The target was the conjugative transfer signal peptidase TraF from Nitrosomonas.

Target sequence: MGFYKIVDEPVGKGAYVSFCPPQDEVFDMAMARHYISTGNCPGGYGMLLKRVFAQAGDTVSIGGAGIKVNGELLPNSVQLKTDIDGSELPQYRLGEKMLGDSEYLLMSDVNPNSFDARYFGLIVSLQIQHVVEPVFTWGY

Starting minibinder: QKKEKEEKEIEELLSELPKLVAKSSSLKDLFDSIRKFFSSKGFEITLFSDSDGNIFFEVKPLNQ

Predicted starting complex, target first:
């Protein structure tokens, strides 16, 4: 949790970004469950802040045991079957794929209960609104 | 030198954000307090949040 300054930098691995969720069923579910807030994105969604874990040229797979990037399993990437309230989470599958020019893998690096690419897959560059830098973070 | 002085002023204002967080009872109250604080010093702050409680922002001088 913290304050993040919007900066004029290109999107790249390790960057924090805000994105507008694309309009599809997984994000309608996320709205209904309050994983995302209302906001000014198309479809009435609020933006999500995530970190870039993979980009064009990286090889990614997504499955129940977790997410691999260039053959290396990401920490905290195991797919949970249910959220904290017991509701079933989507078991998204992506076979090994080299990411294209506009594709990004967006994850939280600290929260195993994050609503992230384990459940909604890849995000395209058109959805990314801002690159941000942490200024003050706390807790945790 | 004017840009450097402005950046230092913004950094000083940003250093007060934790105090505003501690005094606020809701996210709405926090955003209102932050906007009023920056506006009183001649800056506009645009604020967004996500469902994890992260706040991202941009600061500009009011008279640009």
């Amino acid at each position: 949790m913290g304050f993040y300054k919007i900066v004029d930098e290109p999107v790249g691995k390790g960057a924090y970004v805000s994105f507008c969720p694309p309009q599809d069923e997984v994000f309608d579910m996320a709205m209904a469950r309050h994983y995302i807030s209302t906001g000014n994105c198309p479809g009435g969604y609020g933006m999500l802040l995530k970190r870039v874990f993979a980009q064009a040229g990286d090889t990614v797979s997504i499955g129940g045991a977790g997410i691999k990037v260039n053959g290396e399993l990401l920490p905290n990437s195991v797919q949970l079957k249910t959220d904290i309230d017991g509701s079933e989470l989507p078991q998204y599958r992506l076979g090994e794929k080299m990411l294209g020019d506009s594709e990004y893998l967006l994850m939280s690096d600290v929260n195993p209960n994050s609503f992230d690419a384990r459940y909604f897959g890849l995000i395209v560059s058109l959805q990314i609104q801002h690159v941000v830098e942490p200024v003050f973070t706390w807790g945790y | 030198q004017k840009k450097e002085k402005e950046e230092k002023e913004i950094e000083e204002l940003l250093s007060e954000l934790p105090k505003l967080v501690a005094k606020s009872s809701s996210l709405k109250d926090l955003f209102d307090s932050i906007r009023k604080f920056f506006s009183s010093k001649g800056f506009e702050i645009t604020l967004f949040s996500d469902s994890d409680g992260n706040i991202f922002f941009e600061v500009k001088p009011l008279n640009q």

All structures and effects on binding described here were computed from a model's assessment of the predicted interface, and none was measured.

## Candidate 1: I55E

I55E was predicted to diminish binding severely. In the starting design, I55 sat in the binder's second strand, making backbone hydrogen bonds with target G2 and Y4 while its side chain rested on target F3. With glutamate there, the binder could not be placed reliably, probably because a charge was poorly tolerated against that aromatic ring. The starting design remained the baseline.

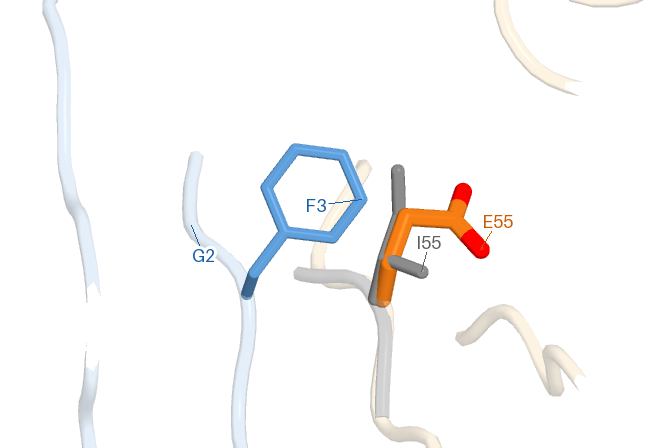
The I55E site with target G2 and F3, showing the old side chain in gray, the new one in orange and target residues in blue. Only one of the repeated predictions is pictured each time, with dashes for its possible hydrogen bonds; some don't hold up in repeat predictions, and the text doesn't count them.

## Candidate 2: K19N/F56L

K19N/F56L was computed to be favorable and became the baseline. Binder position 19, in the first helix, had no consistent target contact before or after. In the second strand, F56 had lain against target S18, M47 and L49, whereas leucine kept L49 and reached the aliphatic I6 and V132. Binder S51 also traded its hydrogen bond to target Y35 for bonds to S37 and M47. A better fit of the smaller side chain seemed the likely cause, although the mutations were not tested separately.

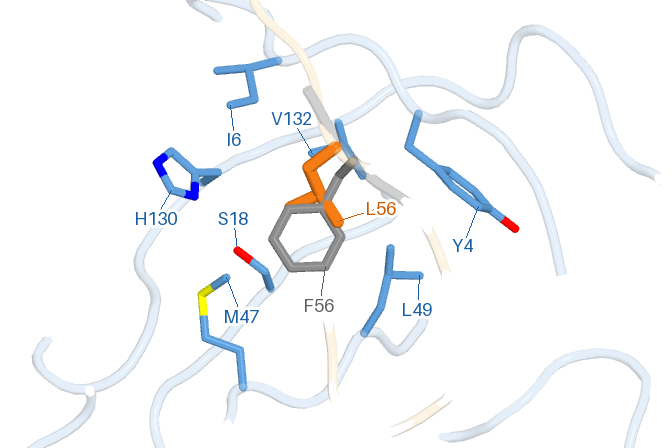
F56L among target Y4, I6, S18, M47, L49, H130 and V132.

## Candidate 3: I55Q

I55Q was predicted to diminish binding and was dropped. Glutamine preserved the backbone pairing with target G2 and Y4 and still lay on F3, which lost binder V21 but gained L30 and L47. With the strand still paired, the cost probably came from setting a polar amide against a ring better suited to a hydrocarbon neighbor.

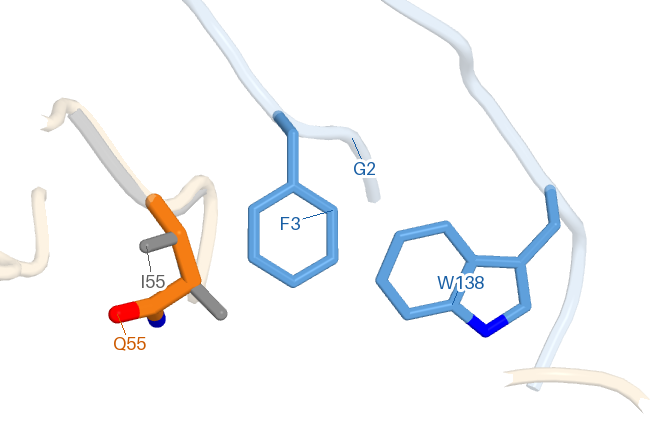
I55Q with target G2, F3 and W138.

## Candidate 4: D52E

D52E left predicted binding essentially unchanged, so the baseline stood. This binder loop residue only grazed target M1, Y35 and L48 as aspartate, and M1, L49 and K50 as glutamate. A new hydrogen bond from binder S51 to the backbone of target G46 brought no evident benefit.

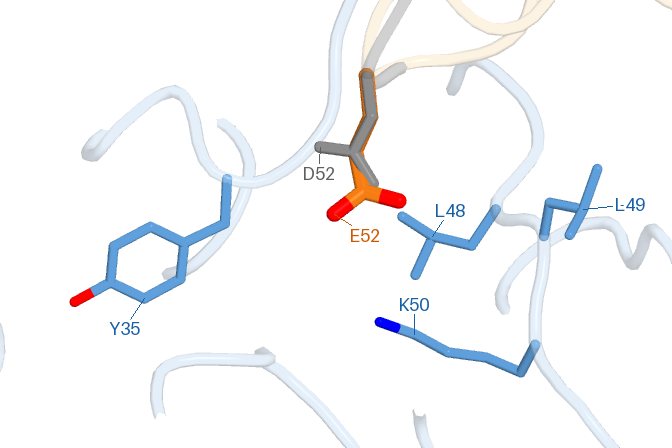
D52E near target Y35, L48, L49 and K50.

## Candidate 5: D52P/N54L

The pair D52P/N54L was computed to be unfavorable. Proline in the binder loop met target S37, while leucine in the second strand kept target Y4 and added L49, giving up the asparagine's hydrogen bond to the G2 backbone. Binder S51 lost contacts with target I36 and S37. Gains elsewhere, including backbone pairing of binder G53 with target G2, apparently did not compensate.

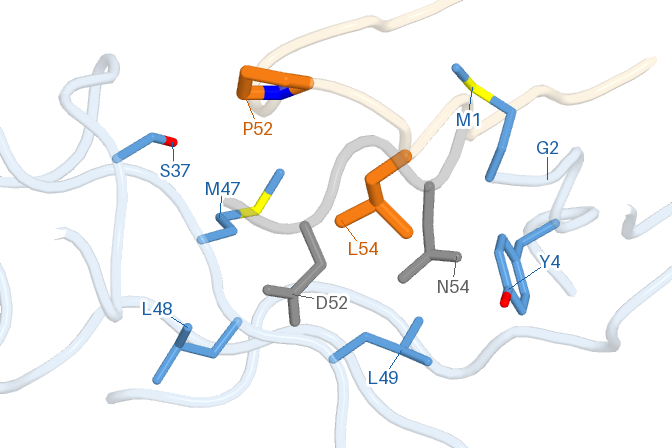
D52P and N54L with target G2, Y4, S37 and L49 among the surrounding residues.

## Candidate 6: S51I/E58W

Predicted binding diminished sharply with S51I/E58W. Binder S51 had hydrogen-bonded to target S37 and M47; isoleucine, which has no hydroxyl, simply leaned on Y35 and I36. Tryptophan in the second strand touched target I6 as glutamate had, and binder N54 lost its bond to target G2. The loop's lost polar contacts offered one explanation, though the tryptophan's bulk could also have mattered.

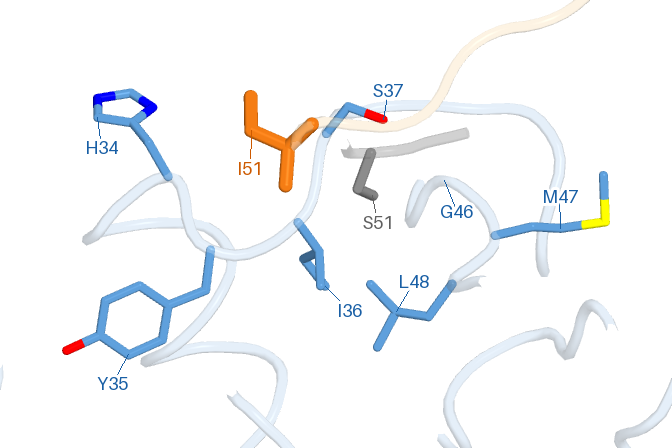
S51I beside target residues including Y35, I36, S37 and M47.

## Candidate 7: F57D

F57D was computed to be strongly unfavorable. From the binder's second strand, F57 had nestled among target F3, Y4, K5 and V135, its backbone paired with Y4 and I6. The aspartate variant gave no trustworthy bound arrangement. A short, charged side chain presumably could not replace the ring's broad nonpolar surface.

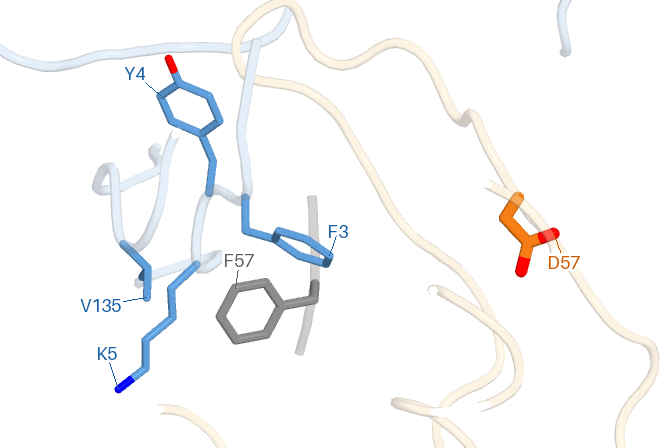
F57D laid onto the earlier design's pose, with target F3, Y4, K5 and V135.

## Candidate 8: I34W/N54T

Together, I34W/N54T were predicted to diminish binding greatly. In the binder's second helix, tryptophan kept the isoleucine's contact with target F3 and reached F136, but binder L17 came off F3 and binder V21 off target W138. Threonine stayed on target Y4 without the asparagine's bond to G2. Crowding by the large indole, the missing hydrogen bond, or both may have been responsible.

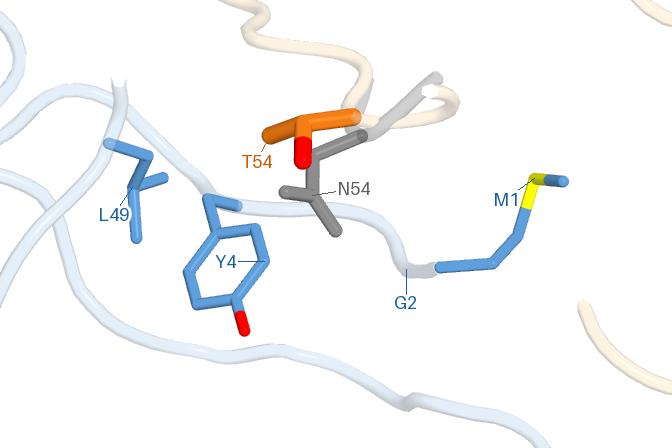
N54T with target M1, G2, Y4 and L49.

## Candidate 9: D50Y

D50Y came out as highly unfavorable in the computation. The aspartate, in the binder's first strand, had touched target M47 and hydrogen-bonded to the L49 backbone. Tyrosine retained only the M47 contact, and neighboring binder S51 switched its hydrogen bonding from target S37 to Y35. This suggested that a compact polar group suited the exposed backbone better than a bulky ring.

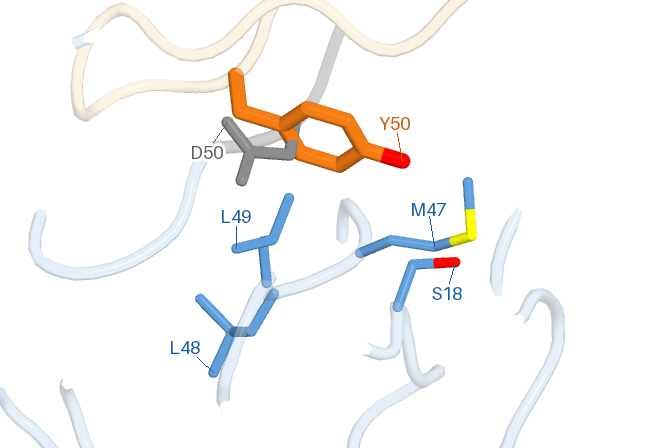
D50Y alongside target S18, M47, L48 and L49.

## Candidate 10: F48M/N54L

F48M/N54L was predicted to diminish binding substantially. F48 in the binder's first strand had rested on target I6, whereas the more flexible methionine only brushed I6 and H130. Binder L54 again met target Y4 and L49 without bonding to G2, and binder S51 lost contacts with target I36, S37 and M47. Both candidates carrying N54L had thus disturbed the loop, although neither isolated that mutation.

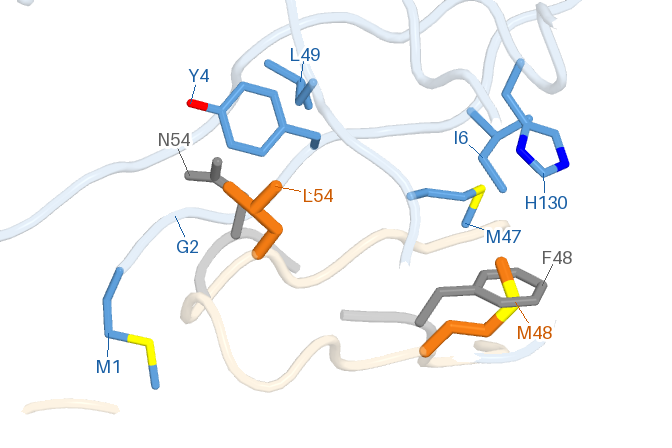
F48M and N54L with target residues including G2, Y4, I6, L49 and H130.

## Candidate 11: A22K/I34V

A22K/I34V was predicted to boost binding, and both mutations entered the baseline. Binder position 22, in the first helix, made no lasting target contact as either residue. In the second helix, the shorter valine largely withdrew from target F3, while binder L30 gained contact with that ring and binder V21 lost it. The helices may have settled more comfortably around F3, but the contacts did not clearly explain the gain.

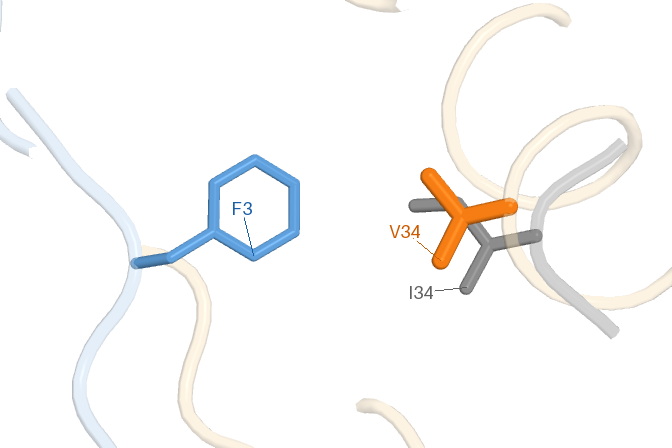
I34V next to target F3.

## Candidate 12: D29E

D29E was computed to be about neutral and was not kept. Neither side chain at this position in the binder's second helix engaged the target consistently, and the charge stayed the same.

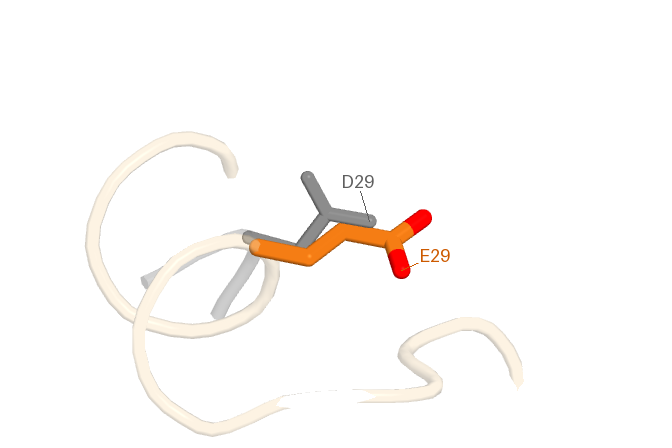
D29E, with no target residue near enough to be drawn.

## Candidate 13: S51V/I55K

With S51V/I55K, binding was predicted to diminish steeply. Valine in the binder loop touched target I36, G46 and L48 and kept the backbone pairing with M47, but lost the serine's bonds to S37. Binder D50 also let go of the target L49 backbone. Lysine preserved the strand pairing while bringing a charge near target F3. Either mutation could have been costly, and the lysine fitted the earlier pattern for polar residues at binder position 55.

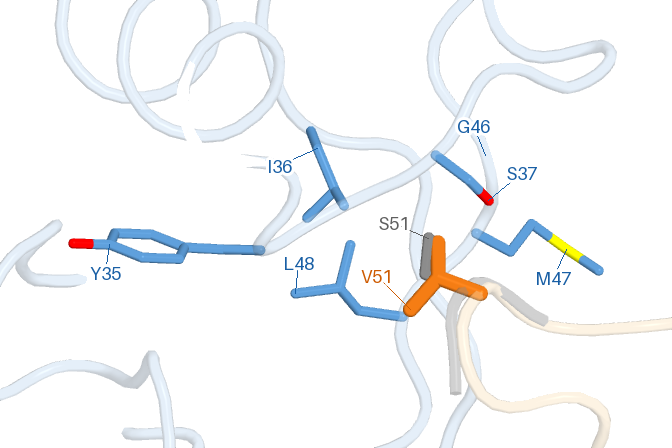
S51V with target Y35, I36, S37, G46, M47 and L48.

## Candidate 14: D50N/L56G

D50N/L56G was computed to be unfavorable. Asparagine lost the aspartate's hold on target M47 and L49. Binder L56 had been covering target I6, L49, H130 and V132, whereas glycine scarcely reached Y4 and L49. Removing a side chain there probably left nonpolar surface uncovered and loosened the strand, though its share of the loss was not isolated. New contacts from binder F48 and a salt bridge between binder D52 and target K50 did not make up the difference.

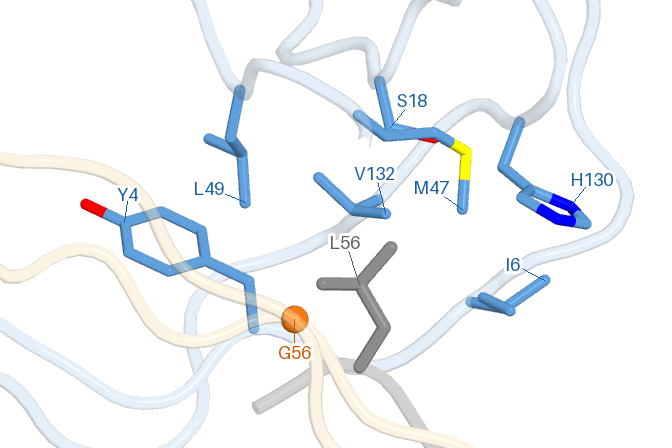
L56G among target Y4, I6, S18, M47, L49, H130 and V132.

## Candidate 15: L56M/F57Y

L56M/F57Y was predicted to diminish binding severely. The contacts changed too little to explain this: methionine kept target I6, L49 and V132 while exchanging H130 for S18, and tyrosine retained all the phenylalanine's partners. Burying the added hydroxyl or ordering the flexible methionine might have carried a cost.

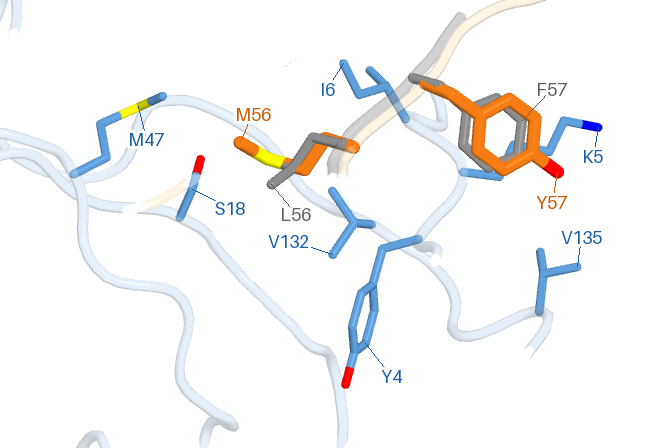
L56M and F57Y with target Y4, K5, I6, S18, M47, V132 and V135.

## Candidate 16: V21L/L56F

The computed effect of V21L/L56F was unfavorable. Leucine in the binder's first helix touched target F136 and W138 just as valine had. The restored phenylalanine returned to target S18, M47 and L49, and binder S51 swung from target S37 and M47 back to Y35. This mirrored candidate 2 and strengthened the inference that leucine suited binder position 56 better.

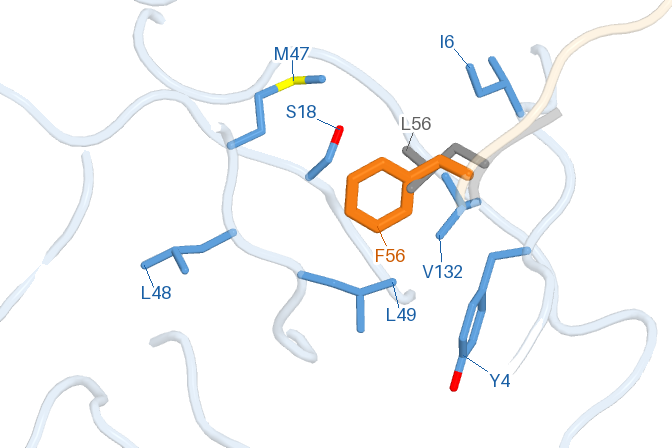
L56F among target Y4, I6, S18, M47, L48, L49 and V132.

## Candidate 17: E58I

E58I was predicted to boost binding and joined the baseline. Both side chains lay against target I6, but isoleucine offered it a nonpolar partner, and its branched shape generally favors strands. Either property could have helped. The interface also shifted: binder D50 gained target L48, binder S51 moved from target I36 and the S37 backbone toward Y35, and binder F48 left target I6.

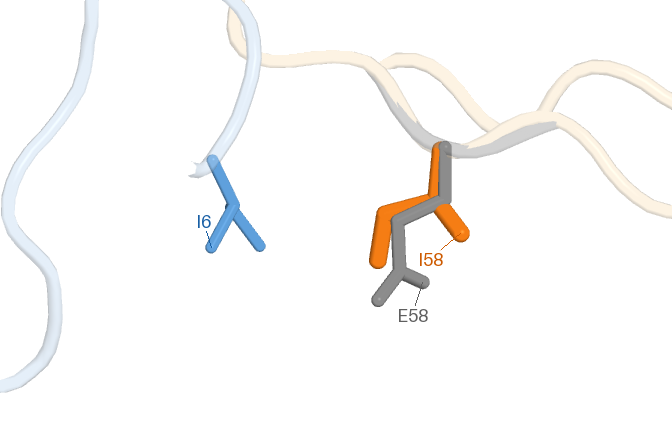
E58I beside target I6, with the old binder laid onto the new pose.

## Candidate 18: P18W/F57E

P18W/F57E was computed to be heavily unfavorable. P18 in the binder's first helix had touched target F136, and binder F57 had sat among target F3, Y4, K5 and V135. No reliable docking emerged for the variant. The resemblance to F57D pointed toward the acidic replacement, although a contribution from the tryptophan could not be excluded.

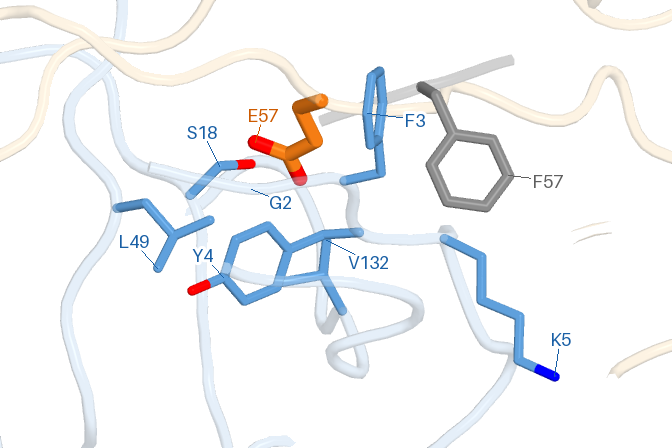
F57E with target G2, F3, Y4, K5, S18, L49 and V132.

## The final design

Candidate 17 was the best design overall. It carried K19N/A22K/I34V/F56L/E58I and was predicted to bind far better than the starting design, with a confidently modelled interface.

Final sequence: QKKEKEEKEIEELLSELPNLVKKSSSLKDLFDSVRKFFSSKGFEITLFSDSDGNILFIVKPLNQ

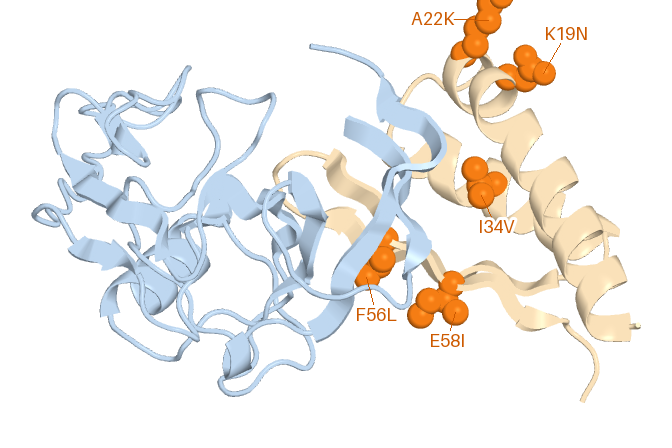
The final complex, with the target in pale blue, the binder in pale orange and side chains that differ from the start as orange spheres.

## What the predictions favored

The predictions favored a binder strand paired with the target backbone at G2 and Y4 and carrying a run of hydrophobic side chains. Binder I55 lay on target F3, L56 on target I6 and V132, F57 among target F3, Y4, K5 and V135, and I58 on target I6. Backbone pairing alone was not enough, since glutamine at binder position 55 kept it and still fared worse.

Around that strand, binder L14, L17, P18, V21, L30 and L47 covered the target's nonpolar patch of F3, V135, F136 and W138. The other side of the interface favored small polar residues. In the final model, binder D50 bonded to the backbone of target L49, binder S51 to that of target Y35, and binder D52 to target K50, N111 and S114, while binder N54 lay against target Y4 and L49. The serine's partners varied among the favorable candidates, so no single one appeared essential, and binder position 52 tolerated glutamate.

The clearest things to avoid in the binder were a polar or charged residue at 55, an acid at 57 and a bulky ring at 50. Paired mutations argued more tentatively against hydrophobic replacements at 51, leucine or threonine at 54, tryptophan at 34, tyrosine at 57, and glycine, methionine or phenylalanine in place of L56.